Scientist: What is the target here, and what binder do we start from? I have these two sequences.
Target, a SiaC family regulatory phosphoprotein domain from Bacteria: MAKNTIFVLNTEKAMEIIRVEKTNNTPSIFIDEANMFCSIKGASFPEDAYPVYQHVLDWLGRVKEKLSSKLVIEFDYDFLNSISHKKVWQILDELKSMHNDGKDVSVVWYYLENDEDIMEAGEDLAELMNIPFKLIAKEV
Starting binder, a 90-residue minibinder: SEVYRELREILEEFGYKADEETLRRVVKALVDAGLKAPDDPEVFKSLPEDVARDIVDLLRGNKEDDYKMPDNYSARLLVRIVRRALRARQ

In silico complex, binder last:
């Protein structure tokens, strides 16, 4: 069996799919590299945000220099504690760096229409990061 | 003053040694969130423990890295944390 031939064909088609299950206090994470898409959803109030959010930061580190298509990160939070906000800022800071390098990146921020805190967080992030950023109200 | 001393003692109870500028930021956030009498030290004695912990976590950051949010976002977040706590007392 010719390993080199098999590896070349497999690597041409191999793109990461990462699925991190939600817990009571950590969000779900879905990363689809073939589509350059990441979705982060649920409540985020861990005592240590590093293990869950490092999946996203590590992925961004792997793809940022080879990015040739639009990258979208969706945030769909029920709640965020302060250390989770730090990780969100860190992710957006990476996207801002990629944007300043001419990469096509954008953010989608969902909020329930009656959730003032998540809405205001999205508004603040959109204002302060100055990158493509869409705020989408969800009906209750 | 007595307000700053009381606030420093609360933050230190939860593991954060605050300098005067940080104390000023927290008091400003209380005022911005609607506190009318920030010179009354009894206000700080009623701050819930979970709010105090979240404020300390905001000010101290994550132990695993040196990454810090910028002061302008941290200040807005601090006001929202305090405002939520004040609403919950009702």
């Amino acid at each position: 069996m010719a390993k080199n031939t098999i590896f070349v064909l497999n690597t041409e088609k191999a793109m990461e799919i990462i699925r991190v299950e939600k817990t009571n206090n950590t969000p779900s994470i879905f990363i689809d590299e073939a589509n350059m898409f990441c979705s982060i959803k649920g409540a985020s109030f861990p005592e240590d945000a590093y293990p869950v959010y490092q999946h996203v930061l590590d992925w961004l580190g792997r793809v940022k220099e080879k990015l040739s298509s639009k990258l979208v990160i969706e945030f769909d939070y029920d709640f965020l504690n302060s250390i989770s906000h730090k990780k969100v800022w860190q992710i957006l800071d990476e996207l801002k760096s990629m944007h300043n390098d001419g990469k096509d990146v954008s953010v989608v921020w969902y909020y329930l229409e009656n959730d003032e805190d998540i809405m205001e967080a999205g508004e603040d992030l959109a204002e302060l990061m100055n990158i493509p950023f869409k705020l989408i109200a969800k009906e209750v | 003053s007595e307000v700053y001393r009381e606030l420093r003692e609360i933050l230190e109870e939860f593991g954060y040694k605050a300098d005067e500028e940080t104390l000023r930021r927290v008091v400003k956030a209380l005022v911005d969130a609607g506190l009318k009498a920030p010179d009354d030290p009894e206000v700080f004695k009623s701050l819930p423990e979970d709010v105090a912990r979240d404020i300390v976590d905001l000010l101290r950051g994550n132990k695993e890295d040196d990454y810090k949010m910028p002061d302008n976002y941290s200040a807005r977040l601090l006001v929202r944390i305090v405002r939520r706590a004040l609403r919950a007392r009702q």
Where on the target does the binder sit?

Colleague: On a surface built mostly from helices. One part holds Ser82, Ile83, His85, Lys86, Trp89 and Asp93. The other is rich in acid, with Glu116, Asp117, Glu120 and Asp124, plus Ala121, Leu125 and Leu128. The loop residues Phe79 and Asn81 lie at the edge. The starting binder meets this surface with its helix 4, its helix 5 and the loop between them. Everything said here about structure or binding comes from computed models; none of it has been measured.

Scientist: The first trial is Tyr67Lys, in the binder's loop between helices 4 and 5. Does it sacrifice binding strength?

Colleague: No, predicted strength improves, so the variant becomes the reference. Tyr67 packs against the target's Lys86, Trp89 and Gln90 and hydrogen-bonds to Asp93. Lys67 gives up that packing and forms a salt bridge with Asp93 instead. A positive side chain beside an acid is a likely reason for the gain, though several neighboring contacts shift too.

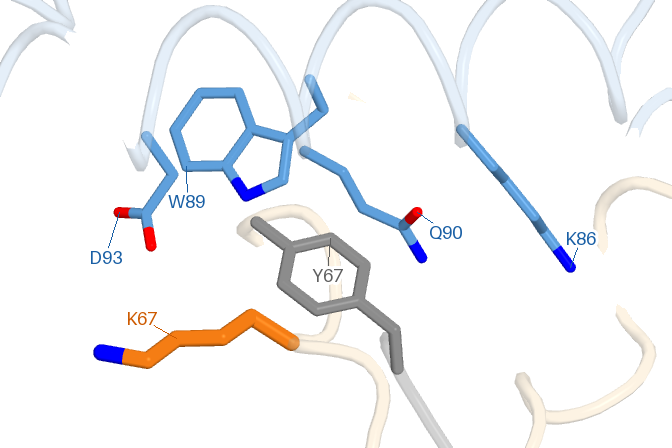
Close-up of Tyr67Lys with the old side chain in gray, the new one in orange and the target's Lys86, Trp89, Gln90 and Asp93 in blue. In every panel, a dashed line is a polar contact in that particular model; the discussion ignores those that don't recur across predictions.

Scientist: Next is Arg76Tyr, on the binder's helix 5. What is its effect on binding to the target?

Colleague: Negative, and by a large margin in the predictions; the reference stays. Arg76 makes a salt bridge with the target's Asp124. With Tyr76 the model no longer places the binder reliably, so there are no new contacts to read. The likely problem is that tyrosine carries no positive charge to pair with that acid.

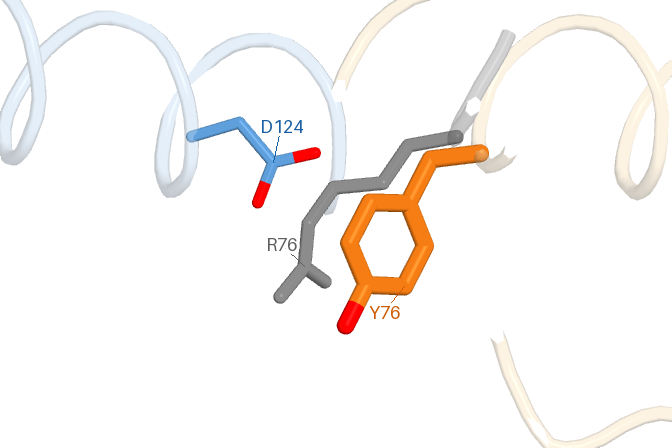
Close-up of Arg76Tyr, with the variant laid onto the earlier design's pose and the target's Asp124 drawn.

Scientist: True or false: the Met69Lys variant, changed in the same binder loop as Lys67, would outperform the reference in binding the target.

Colleague: False, it is predicted to underperform badly, and the reference is unchanged. Met69 packs on the target's His85, Lys86 and Trp89. Lys69 leaves the model without a dependable placement of the binder. One plausible reason is that a charged side chain replaces a greasy one, close to a target lysine of the same charge.

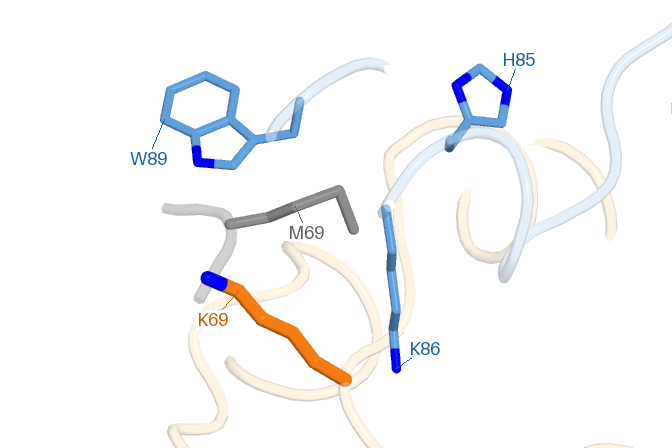
Close-up of Met69Lys, with the variant laid onto the earlier design's pose and the target's His85, Lys86 and Trp89 drawn.

Scientist: How does the pair Ile81Lys/Arg84Tyr, both on helix 5, change affinity for the target?

Colleague: It probably lowers it, and by a lot, so the reference stays. Ile81 only grazes the target's Ser82, and Lys81 does little more, touching Leu80 and Ser82 lightly. Arg84 packs on Phe79 and forms a salt bridge with Asp117, whereas Tyr84 makes only slight contact with Asp117. The binder's Arg83 also loses its contacts with Glu116 and Asp117. Loss of charge pairing may contribute, but the two substitutions come together and their effects can't be separated.

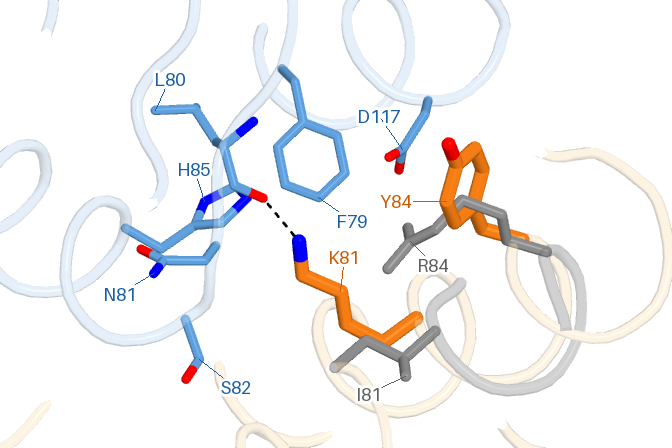
Close-up of Ile81Lys/Arg84Tyr, with the target's Phe79, Leu80, Asn81, Ser82, His85 and Asp117 drawn.

Scientist: Does Arg80Val, also on helix 5, sacrifice binding strength?

Colleague: Yes, much of the predicted strength is sacrificed, and the reference holds. Arg80 packs on the target's Asp117 and Glu120 and forms salt bridges with Glu120 and Asp124. Val80 gives no trustworthy placement of the binder. Valine is small and uncharged, so it can't pair with those acids, which probably explains much of the loss.

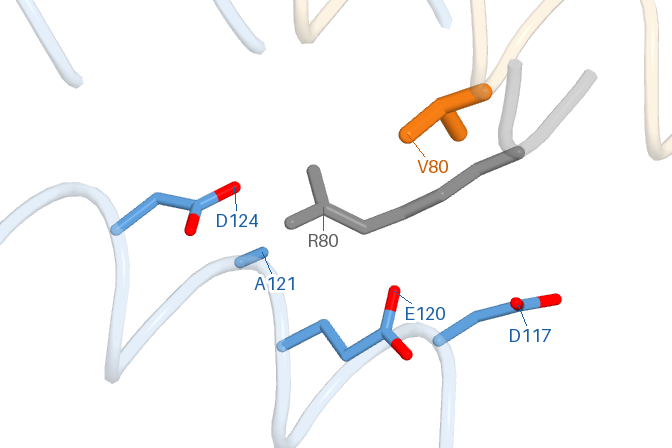
Close-up of Arg80Val, with the variant laid onto the earlier design's pose and the target's Asp117, Glu120, Ala121 and Asp124 drawn.

Scientist: What is the effect of Leu58Val, on the binder's helix 4?

Colleague: Negative, and strongly so by prediction; the reference is kept. Leu58 has only light contact with the target's Ser82 and Lys86, and Val58 keeps just the touch on Ser82. Nearby, the binder's Asp54 loses a hydrogen bond to the backbone of Ser82, and Met69 no longer packs on His85. Valine is smaller than leucine, which may unsettle these neighbors, but such slight direct contacts don't fully account for so large a drop.

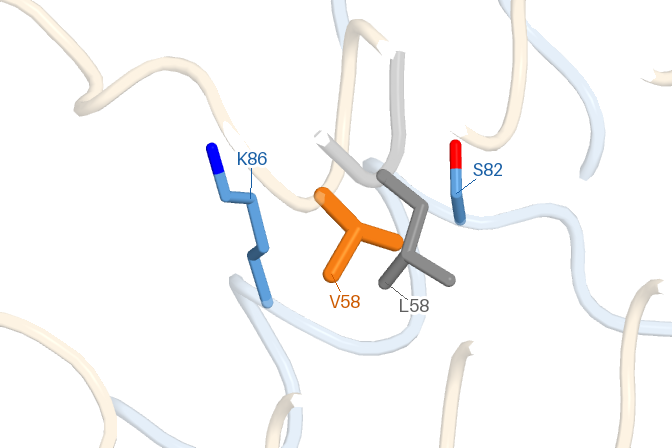
Close-up of Leu58Val, with the target's Ser82 and Lys86 drawn.

Scientist: True or false: the Glu13Lys variant, changed on helix 1, would outperform the reference in binding the target.

Colleague: True, it is predicted to outperform it, and it becomes the new reference. Neither Glu13 nor Lys13 has a lasting contact with the target. The one gain at the interface is a hydrogen bond from the backbone of the binder's Lys68 to the target's Trp89. The contacts don't show how a change on helix 1 would bring that about, so the cause stays open.

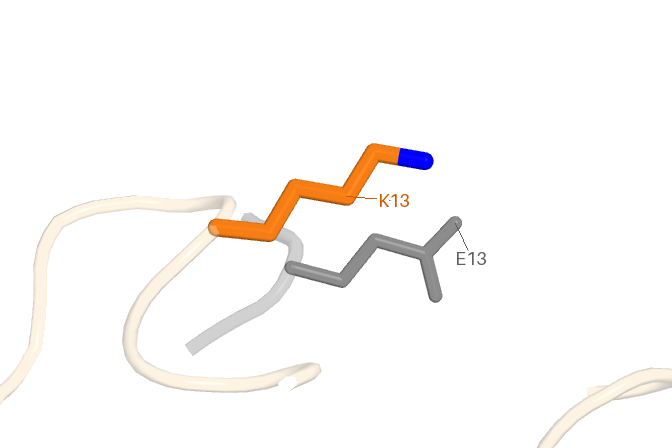
Close-up of Glu13Lys, where no target residue is close enough to be drawn.

Scientist: How does Met69Arg, back in the loop, change affinity for the target?

Colleague: It probably lowers it severely, so the reference stays. The packing of Met69 on the target's His85, Lys86 and Trp89 disappears, and Arg69 finds no stable partner. The binder's Tyr73 now packs on His85 and Trp89, but Asp54 loses side-chain hydrogen bonds to Ser82. As with lysine here, the likely trouble is a positive charge where an uncharged, greasy side chain had been.

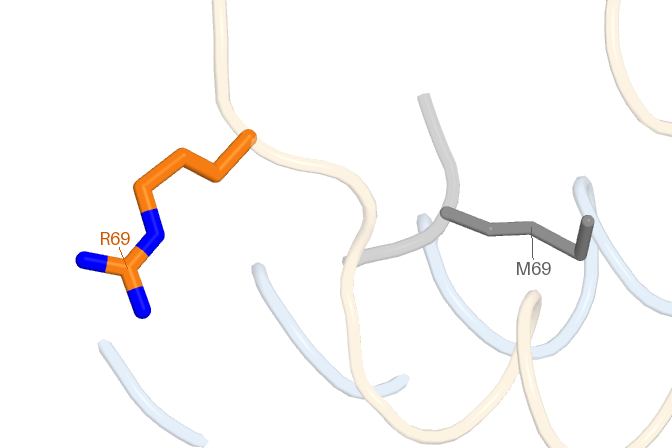
Close-up of Met69Arg, with the old binder laid onto the new pose and no target residue close enough to be drawn.

Scientist: Does Leu58Phe, on helix 4, sacrifice binding strength?

Colleague: Yes, some predicted strength is sacrificed, though less drastically than with valine, and the reference stays. Phe58 makes more contact than Leu58: it packs on the target's Ser82 and Lys86, and its backbone hydrogen-bonds to both. Meanwhile Asp54 loses its packing on Asn81 and two of its hydrogen bonds to Ser82. Phenylalanine is bulkier than leucine, so it may gain its own contacts at the expense of its neighbor's.

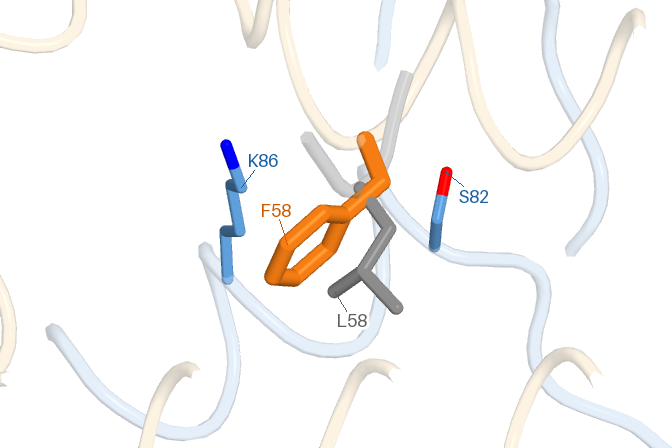
Close-up of Leu58Phe, with the target's Ser82 and Lys86 drawn.

Scientist: What is the effect of Arg76Glu, on helix 5?

Colleague: Negative, again by a wide predicted margin, and the reference is unchanged. Arg76 packs on the target's Asp124 and forms a salt bridge with it. Glu76 instead places a negative charge near that same acid. Repulsion between like charges is the probable reason, and a new salt bridge between the binder's Arg87 and Asp117 doesn't make up for it.

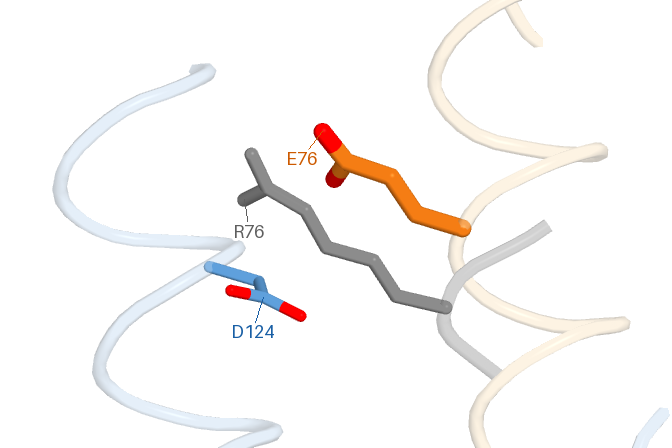
Close-up of Arg76Glu, with the target's Asp124 drawn.

Scientist: True or false: the Asp65Ser/Arg76Asn variant, one change in the loop and one on helix 5, would outperform the reference.

Colleague: False, the two are predicted to tie, and the reference carries on without these substitutions. Asp65 packs on the target's Gln90 and hydrogen-bonds to it; Ser65 does neither in any lasting way. Asn76 swaps the arginine's salt bridge with Asp124 for a hydrogen bond. Asparagine is polar and uncharged, so it may suit that acid better than glutamate does, but either change could be masking the other's effect.

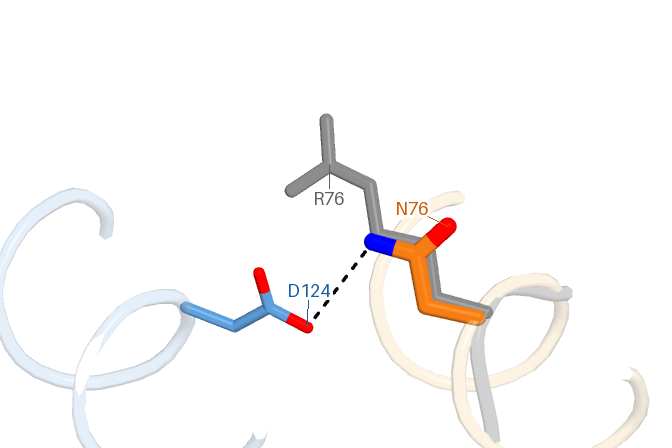
Close-up of Arg76Asn, from the Asp65Ser/Arg76Asn variant, with the target's Asp124 drawn.

Scientist: How does the pair Glu64Met/Pro70Ala change affinity? Residue 64 is on helix 4 and residue 70 is in the loop.

Colleague: It probably lowers it greatly, so the reference stays. Glu64 packs on the target's Tyr50 but sits near Asp48, which has the same charge. Pro70 packs on Trp89. The double variant has no reliably modeled position on the target. Alanine is smaller than proline and may cover Trp89 less well, yet nothing here shows which of the two substitutions does the harm.

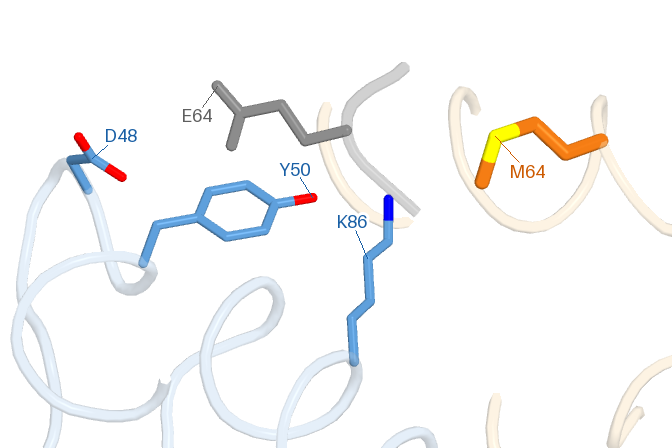
Close-up of Glu64Met, from the Glu64Met/Pro70Ala variant, laid onto the earlier design's pose with the target's Asp48, Tyr50 and Lys86 drawn.

Scientist: Does Arg80Tyr, on helix 5, sacrifice binding strength?

Colleague: Yes, predicted strength drops, though less steeply than with valine, and the reference is kept. Tyr80 packs on the target's His85, Asp117 and Ala121, and its side chain hydrogen-bonds to the backbone of Leu80. What goes missing is the arginine's pair of salt bridges with Glu120 and Asp124. Tyrosine's size and polarity may recover part of the contact, but not the charge pairing.

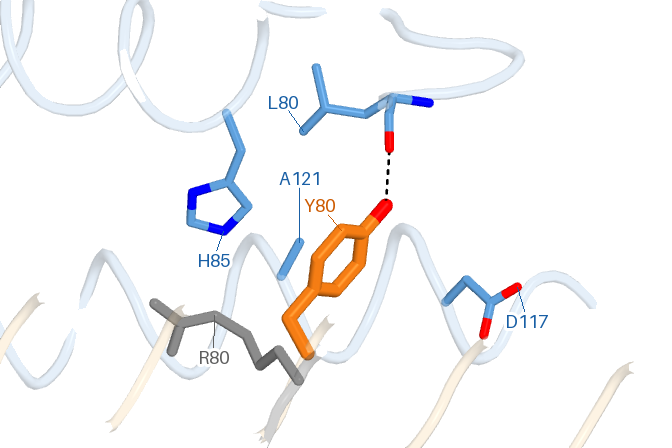
Close-up of Arg80Tyr, with the old binder laid onto the new pose and the target's Leu80, His85, Asp117 and Ala121 drawn.

Scientist: What is the effect of Phe14Asn/Lys68Pro, on helix 1 and in the loop?

Colleague: Positive, by prediction, and the double variant becomes the reference. Residue 14 has no lasting contact with the target as either phenylalanine or asparagine. At position 68, proline keeps the backbone hydrogen bond to Trp89 that lysine makes. The binder's Arg80 even loses its salt bridge with Glu120. The contacts therefore don't explain the gain, and it can't be assigned to either substitution.

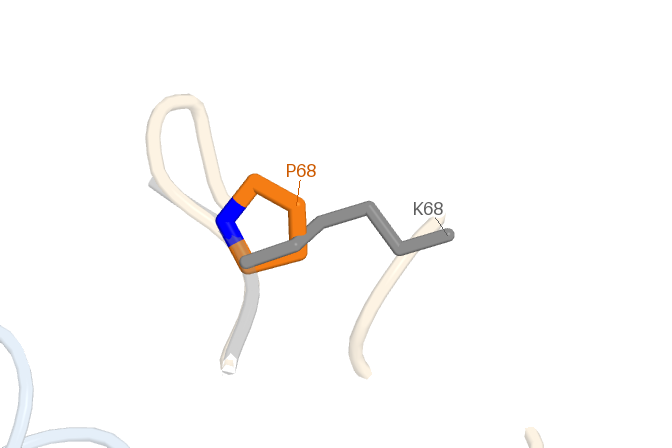
Close-up of Lys68Pro, from the Phe14Asn/Lys68Pro variant, where no target residue is close enough to be drawn.

Scientist: True or false: the Leu11Ile variant, changed on helix 1, would outperform the reference.

Colleague: False, it is predicted to underperform, and the reference stays. Neither leucine nor isoleucine at this position has a steady contact with the target, and nothing else at the interface changes noticeably. The two side chains are alike in size and greasiness, so the contacts offer no explanation.

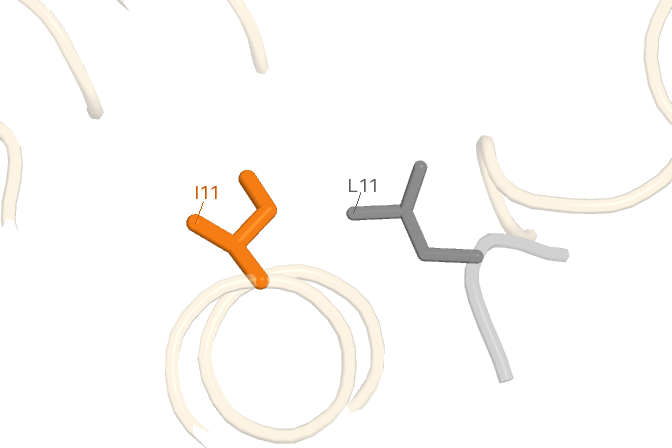
Close-up of Leu11Ile, with the old binder laid onto the new pose and no target residue close enough to be drawn.

Scientist: How does Asp54Gly, on helix 4, change affinity for the target?

Colleague: It probably lowers it by a large amount, and the reference is unchanged. Asp54 packs on the target's Asn81 and Ser82 and hydrogen-bonds to Ser82 through both its side chain and its backbone. Gly54 keeps only the backbone hydrogen bond. Glycine has no side chain to replace the rest, which is the likely reason for the loss, even though Arg76 and Arg87 pick up salt bridges elsewhere.

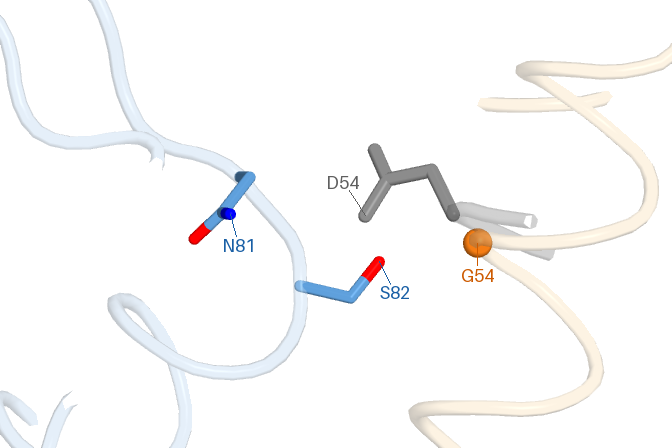
Close-up of Asp54Gly, with the target's Asn81 and Ser82 drawn.

Scientist: Does Lys36Leu, in a binder loop away from the interface, sacrifice binding strength?

Colleague: No, predicted strength improves, and this variant becomes the reference. Neither Lys36 nor Leu36 has a steady contact with the target. The binder's Arg80 regains its salt bridge with Glu120, but the contacts don't show how residue 36 would cause that.

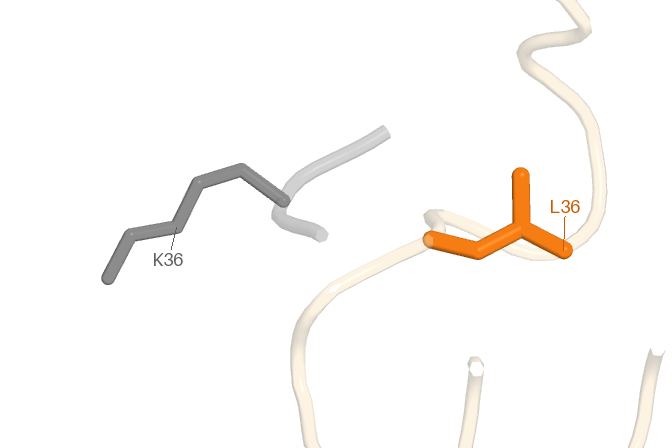
Close-up of Lys36Leu, with the old binder laid onto the new pose and no target residue close enough to be drawn.

Scientist: Which design is the best overall, and how does it compare with the start?

Colleague: It is that last variant, which combines Tyr67Lys, Glu13Lys, Phe14Asn/Lys68Pro and Lys36Leu. It is predicted to bind far better than the starting design, and its interface is modeled with confidence.
Final binder: SEVYRELREILEKNGYKADEETLRRVVKALVDAGLLAPDDPEVFKSLPEDVARDIVDLLRGNKEDDKPMPDNYSARLLVRIVRRALRARQ

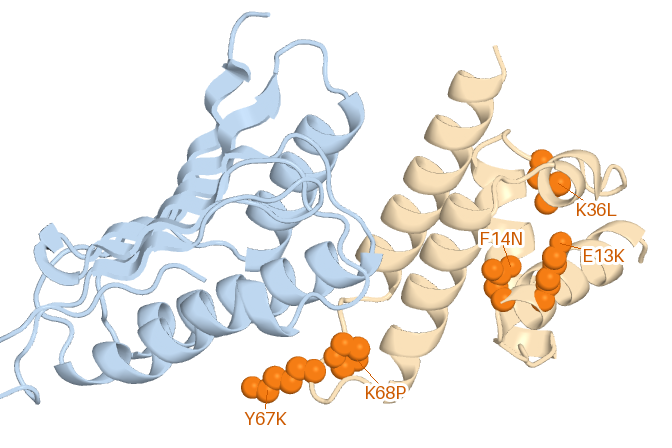
The whole final complex, with the target in pale blue, the binder in pale orange and the side chains that differ from the start as orange spheres.

Scientist: So what does this target want from a binder?

Colleague: The predictions favor positive charge facing its acidic patch. Arginine at binder position 80 reaches Asp117, Glu120 and Asp124, and both valine and tyrosine do worse there. At position 76, arginine pairs with Asp124; tyrosine and glutamate are much worse, while asparagine ties, though only alongside Asp65Ser. Arg84, Arg83 and Arg87 also face acids. Arg84 was replaced only together with Ile81, and the other two were never changed, so their individual worth is less certain. Lys67 appears to suit Asp93.

Scientist: And around Ser82 and Trp89?

Colleague: There the needs differ. Position 54 favors aspartate, whose side chain hydrogen-bonds to Ser82. Position 58 favors leucine over both the smaller valine and the bulkier phenylalanine. Position 69 favors uncharged, greasy methionine against His85, Lys86 and Trp89, and both lysine and arginine are heavily penalized. Pro70 packs on Trp89 and Leu128 and seems worth keeping, but it was replaced only together with Glu64.

Scientist: What should a designer avoid?

Colleague: By these predictions, avoid an acid near Asp124, a positive charge at position 69, and the loss of the side chain at position 54. Positions away from the interface deserve attention too: Glu13Lys and Lys36Leu are predicted to help and Leu11Ile to hurt, for reasons the contacts don't reveal.